# Mutating a minibinder against a Bacillales N-acetyltransferase domain

The target is an N-acetyltransferase domain-containing protein from Bacillales.

Target sequence: MIIEINNKNKSEAEQILEIQIPSYKVEAELIQFDRIPRLFDTIQDLQECDETFYGYYVEGNLAGFISYMSMDESINICRMVVHPDHFNKGIASALLNHVLTTQKHAKSFIVQTGTANQPAVNLYEKHGFIEHKQDEIAEGIFLTQLIKYSN

Starting binder sequence: EEEEELSEEYLRRRVERLLRRAKYYKKYYERLVEMGLDATDLLEEVIELIKEVKKIQKRFDNGEDRREIFRELKKAYRELRDVMLKYQFN

In silico complex, binder last:
């Protein structure tokens, strides 16, 4: 069940952080980069951010979430997080589809992921995202930006 | 839709939201610089963006042309988007 998370509420922000950290640790190992900024978020950082959060719940427990920000005519997908215990259950795809269908009015959707994070790149491409550019953020470490245009 | 986007209430909310977001990313990039990531240029860009948005806010408060304010805000939002995407992981 997908439900909006109130990230301004301390308890709900704590739930976000509890799954965000282990999820990004897996990504950090996958791309060989240990300084992903989201690993260092505080509860206050989550409460103050101007992102919209939707959580995927399994038997009342938060298993994953997506966040996004409306930027004029486009939607920037800010976070895609699934707890490692819930990998390979279609949760990321369900969360992504939720944003794509409820935000159809946007002209485009933009996301970035580590270039070496092939599972994430594949997920976005399967949903109609197309690689737009790559940026090197540290020696040998690249981010890939993908864009989906609305029909 | 154009009428709603030119209303004083709508434009005021967009200016305030843009400032809030830009200030959040200023703190974020300050942290990245402290962590040793090469984000000094991005931090400088967001600082200049905050100055630009404050000038837009002042002109809006002074009753300047709302169509021009709307166009300038649209450009400023795109500038923020470009700055925030550089170190975004998903």
């Amino acid at each position: 069940m997908i439900i909006e998370i109130n990230n301004k509420n301390k308890s709900e922000a704590e739930q976000i952080l509890e799954i965000q950290i282990p999820s990004y640790k897996v990504e950090a190992e996958l791309i060989q980069f240990d300084r992903i900024p989201r690993l260092f978020d505080t509860i206050q950082d989550l409460q103050e951010c101007d992102e919209t959060f939707y959580g995927y719940y399994v038997e009342g427990n938060l298993a994953g979430f997506i966040s996004y920000m409306s930027m004029d005519e486009s939607i920037n997908i800010c976070r895609m997080v699934v707890h490692p215990d819930h990998f390979n259950k279609g949760i990321a795809s369900a969360l992504l589809n939720h944003v794509l269908t409820t935000q159809k009015h946007a002209k485009s959707f933009i996301v970035q992921t580590g270039t070496a994070n092939q599972p994430a790149v594949n997920l976005y491409e399967k949903h109609g995202f197309i690689e737009h550019k790559q940026d090197e953020i540290a020696e040998g470490i690249f981010l890939t930006q993908l864009i989906k245009y609305s029909n | 839709e154009e009428e709603e986007e030119l209303s004083e209430e709508y434009l005021r909310r967009r200016v305030e939201r843009l400032l809030r977001r830009a200030k959040y990313y200023k703190k974020y990039y300050e942290r990245l610089v402290e962590m040793g990531l090469d984000a000094t240029d991005l931090l400088e860009e967001v600082i200049e963006l905050i100055k630009e948005v404050k000038k837009i806010q002042k002109r809006f408060d002074n009753g300047e042309d709302r169509r021009e304010i709307f166009r300038e805000l649209k450009k400023a939002y795109r500038e923020l988007r470009d700055v925030m995407l550089k170190y975004q992981f998903n």

All structures and binding outcomes here come from computed models of the complex, not from measurements.

## 1. Y24K

Binder Y24, in helix 2, lies against target D45, E48 and C49 and hydrogen-bonds to the D45 backbone. Replacing it with lysine is predicted to be highly deleterious, so the starting design remains the baseline. Lysine reaches target E48 but loses D45 and C49, and sits near the positive target K8. Lost ring packing and charge repulsion probably outweigh any attraction to the acidic neighbours.

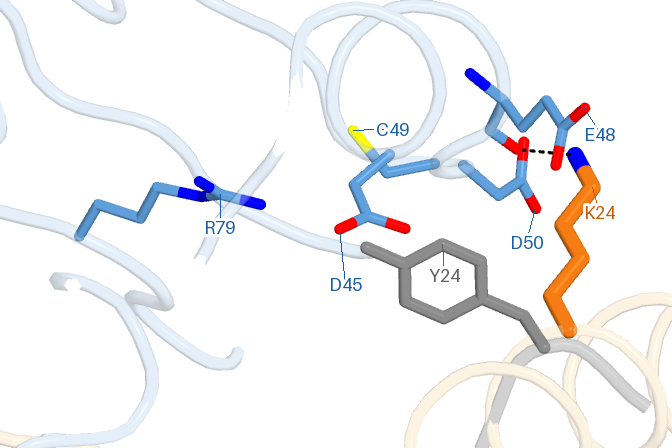
Y24K, with the old side chain in gray, the new one in orange and target D45, E48, C49, D50 and R79 in blue. Each close-up shows one of several predicted models, with close polar atoms joined by dashes; only those that persist from model to model count as bonds in the text.

## 2. R20I

In the same helix, binder R20 forms a salt bridge with target D50. Isoleucine is predicted to be neutral and is not carried forward. It makes no lasting contact with the target, which suggests that this bridge is dispensable, perhaps because binder R21 also pairs with D50.

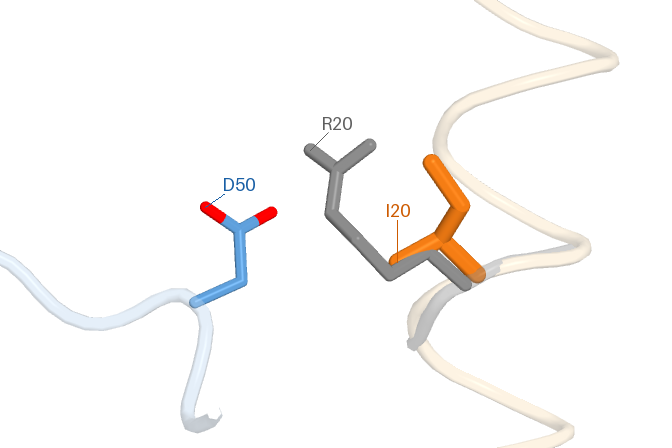
R20I beside target D50.

## 3. N90F

The binder's terminal loop ends at N90, which touches target R79 and V111 and hydrogen-bonds with I77, R79, M80, Q112 and T113, mostly through their backbone. With phenylalanine here, predicted affinity decreases and the baseline stands. F90 gives up that whole network and rests against target I36 instead. The ring is probably too large for the original site.

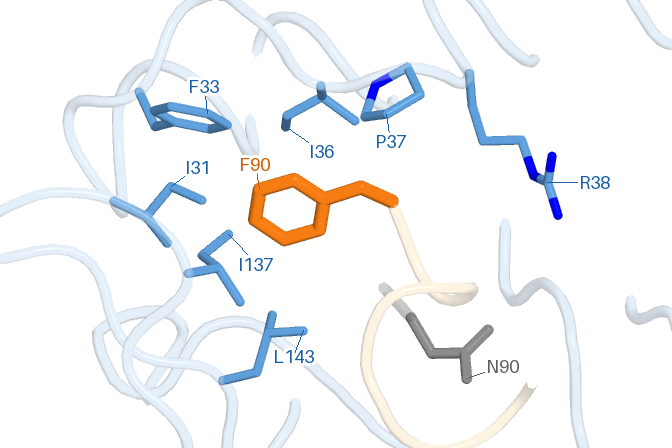
N90F, with the old binder laid onto the new pose, near target I31, F33, I36 and P37.

## 4. R21M

Binder R21, in helix 2, lies along target D50 and M69, forming a salt bridge to D50 and a hydrogen bond to the S70 backbone. Methionine is predicted to be tolerated, without a gain, and is not kept. It loses both polar links but touches target D50, M69 and now M71, while binder R17 picks up the S70 backbone. These replacements may offset the loss.

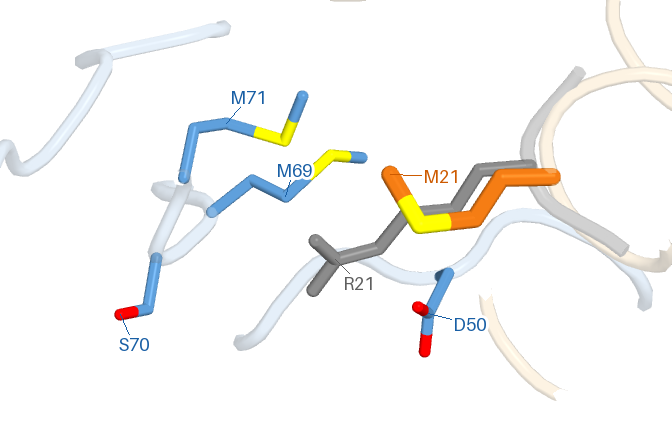
R21M with target D50, M69, S70 and M71.

## 5. Y24F

This mutation removes only the hydroxyl from binder Y24, whose side chain covers target D45, E48 and C49 and bonds to the D45 backbone. Predicted affinity is essentially unchanged, and the baseline keeps tyrosine. Phenylalanine covers the same residues without the hydrogen bond. Set beside the lysine mutant, this suggests that the ring matters more than the hydroxyl.

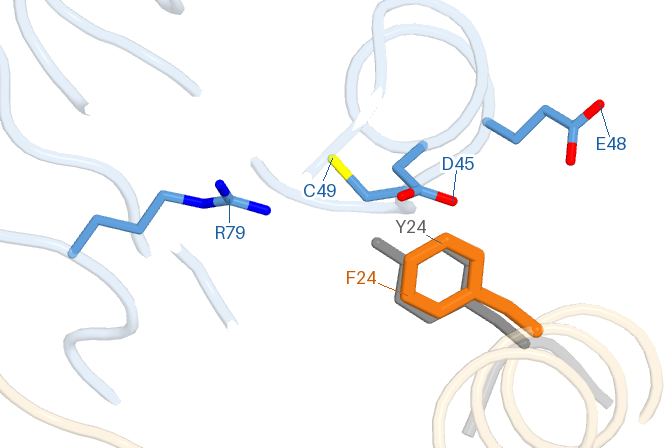
Y24F with target D45, E48, C49 and R79.

## 6. R21K

Lysine preserves the charge of binder R21, the partner of target D50, M69 and the S70 backbone. The mutant is a poorer predicted binder and is dropped. K21 keeps the salt bridge and the packing and adds target M71, but the S70 bond disappears, as does the bond from binder Y24 to target D45. Charge alone seems insufficient. Unlike in the methionine mutant, no neighbour takes over the S70 bond, which may explain the difference.

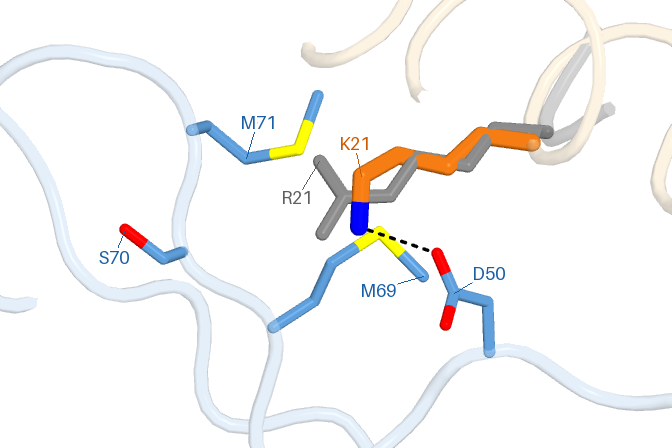
R21K among target D50, M69, S70 and M71.

## 7. N90A

Alanine strips the amide from binder N90, which bonds to the backbone of target I77, R79, M80 and Q112. The mutation is predicted to be beneficial and enters the baseline. A90 nestles against target I77 and R79, while its backbone keeps a hydrogen bond to Q112 and gains one to Y124. Given the phenylalanine result, the site seems to suit a small residue that leaves the bonding to the main chain.

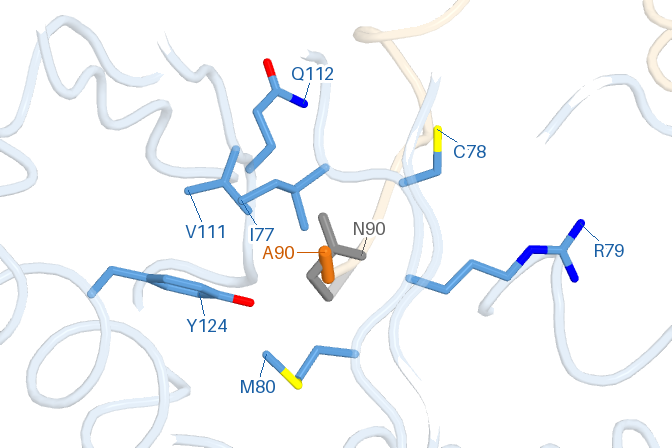
N90A with target I77, R79, M80, Q112 and Y124.

## 8. Y77F

Binder Y77, in helix 4, only grazes target M71. Phenylalanine is predicted to be neutral relative to the N90A baseline and is not adopted. Its contact with M71 is just as marginal, so the hydroxyl probably contributes little at this edge of the interface.

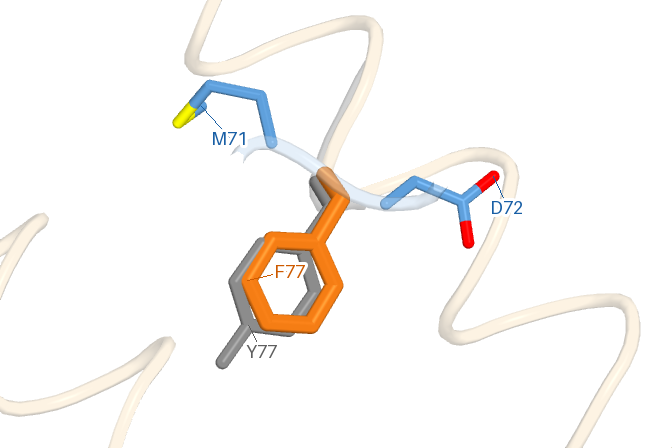
Y77F near target M71 and D72.

## 9. L85N

Late in helix 4, binder L85 leans on target I110 and Q112, and its backbone hydrogen-bonds to Q112. Predicted affinity increases with asparagine, making L85N/N90A the baseline. N85 leaves I110, stays against Q112 and hydrogen-bonds to both target N76 and Q112, while binder Q88 releases N76. An amide probably matches these polar neighbours better than leucine does. Binder Y28 also gains a bond to target D41, and binder F89 reaches target G114.

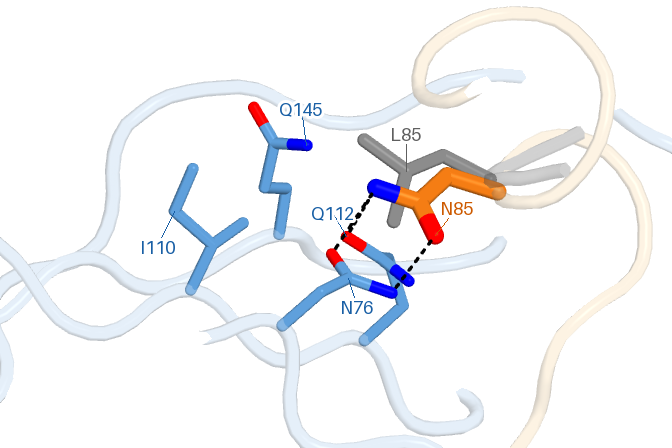
L85N with target N76, I110, Q112 and Q145.

## 10. Y24F

The hydroxyl of binder Y24 is removed again, now in the L85N/N90A baseline, where the tyrosine still meets target D45, E48 and C49 and bonds to the D45 backbone. Here the mutation is predicted to be advantageous and is carried forward. The ring keeps its neighbours, while new hydrogen bonds join binder R81 to target S74 and binder Y87 to the target R35 backbone. The local contacts do not explain the difference from mutant 5; the altered binder may settle a little differently.

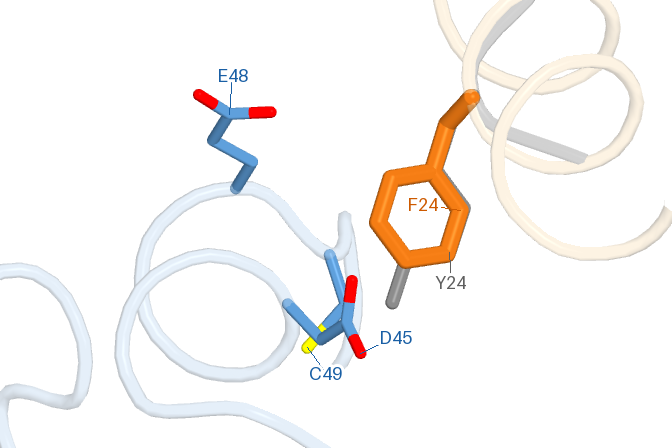
Y24F against target D45, E48 and C49.

## 11. K74D

Binder K74, in helix 4, touches target D72 and forms a salt bridge with E73. Reversing its charge is predicted to be damaging, so the baseline stays Y24F/L85N/N90A. The aspartate loses that bridge and sits close to target D72, which also loses its pairing with binder R78. Repulsion from this acidic loop is the likely cause.

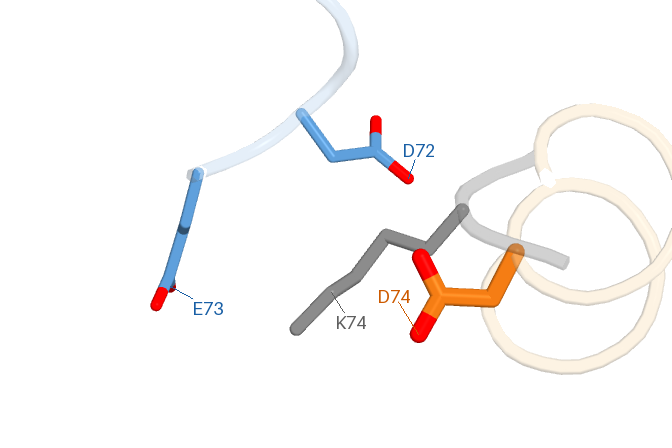
K74D facing target D72 and E73.

## 12. K74R

Arginine puts a longer positive side chain in place of binder K74, next to target D72 and E73. Predicted affinity holds steady, and lysine stays. R74 forms salt bridges with both acids, and binder R14 also pairs with D72. A positive charge here appears sufficient, with further bridges adding little.

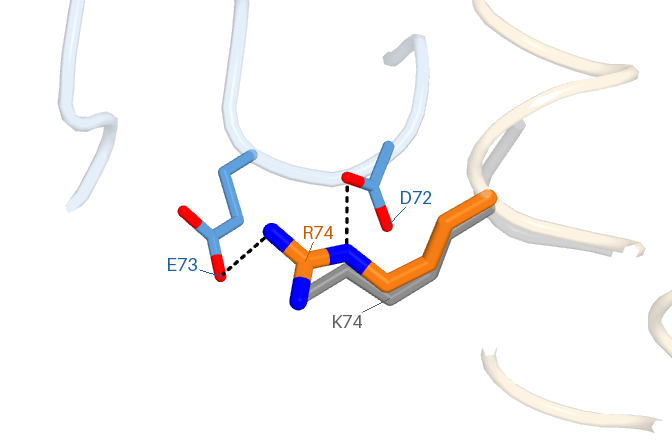
K74R facing target D72 and E73.

## 13. R21Y

An aromatic ring replaces binder R21, which spans target D50, M69 and the S70 backbone. This mutant is a far poorer predicted binder and is set aside. Tyrosine touches D50 and M69 and hydrogen-bonds to D50, but both binder positions 17 and 21 lose their salt bridges to it. Binder F24 also leaves target D45. Although binder R17 takes up the S70 bond, as it does with methionine, the rigid ring probably disturbs neighbours that a flexible chain accommodates.

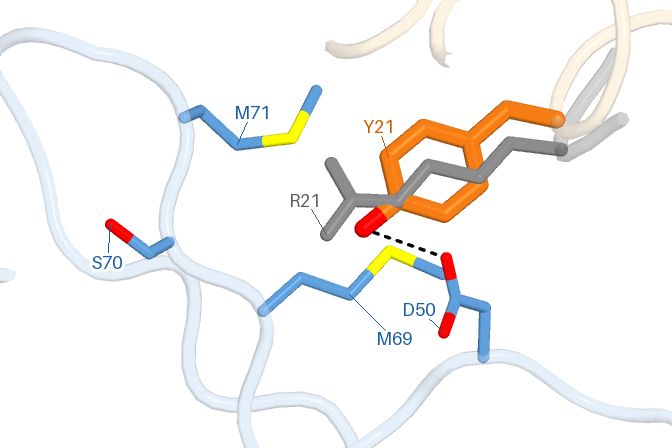
R21Y with target D50, M69, S70 and M71.

## 14. F89M

Binder F89, in the terminal loop, occupies a largely hydrophobic site formed by target E27, I31, F33, I36, P37, G114, I137 and L143. Methionine is predicted to be deleterious, and F89 is retained. The backbone hydrogen bond to the target's own Y24 survives, but contact with target P37, G114 and I137 is lost. The slimmer side chain probably fills the site less completely.

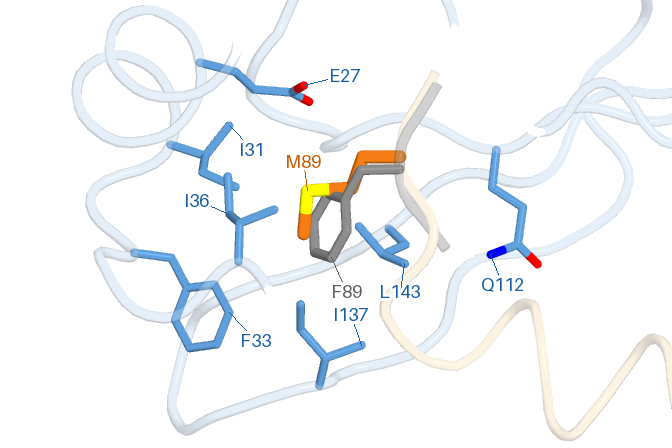
F89M among target E27, I31, F33, I36, I137 and L143.

## 15. Q57R

Binder Q57 sits in helix 3 and has no persistent contact with the target. Arginine is predicted to be neutral, leaving the baseline unchanged. It finds no partner either, presumably lying too far away for its charge to matter.

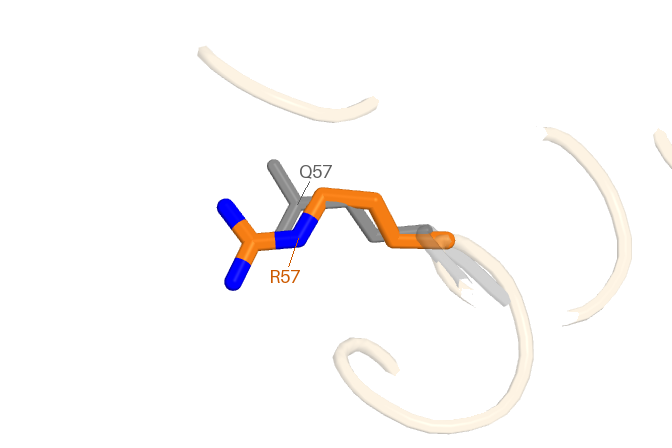
Q57R, with no target residue close enough to be drawn.

## 16. R17E

In the baseline, binder R17 of helix 2 rests against target D50 and forms a salt bridge with it. Predicted affinity decreases with glutamate, and the mutation is not kept. E17 places a negative charge near D50, probably turning attraction into repulsion.

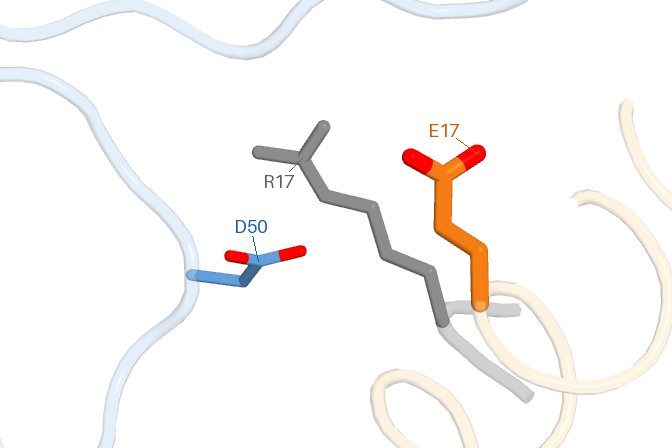
R17E beside target D50.

## The final design and what the predictions favor

The best design is Y24F/L85N/N90A, a far better predicted binder than the start, with a confidently modelled interface.

Final binder sequence: EEEEELSEEYLRRRVERLLRRAKFYKKYYERLVEMGLDATDLLEEVIELIKEVKKIQKRFDNGEDRREIFRELKKAYRELRDVMNKYQFA

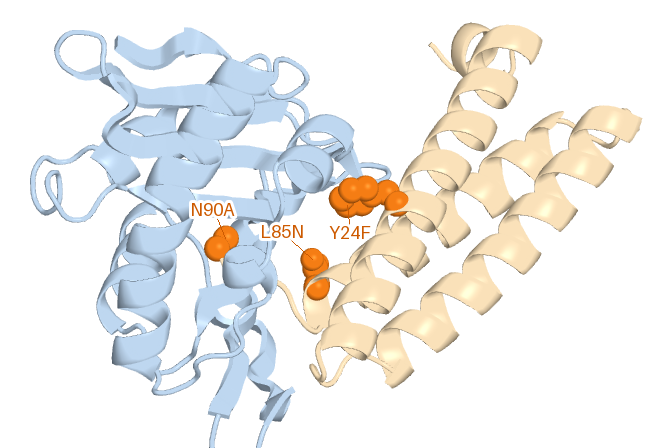
The final complex, with the target in pale blue, the binder in pale orange and the side chains changed by Y24F/L85N/N90A as orange spheres.

The modelled interface rests on binder helix 2, helix 4 and the terminal loop. In helix 2, the predictions favor an aromatic ring at position 24 over target D45, E48 and C49, with phenylalanine ahead of tyrosine only in the later background. Near target D50 they favor arginine at binder position 17, and arginine or methionine at 21.

In helix 4, they favor a positive residue at 74 facing target D72 and E73, and asparagine at 85 to bond with target N76 and Q112. The binder's tail does best with a broad hydrophobic ring at 89 and a small residue at 90 whose backbone can reach the target. The mutations tried at binder positions 20, 57 and 77 make little predicted difference.

The predictions argue against acidic residues at binder positions 17 and 74, lysine or tyrosine at 21, lysine at 24, methionine in place of the ring at 89, and a bulky ring at 90.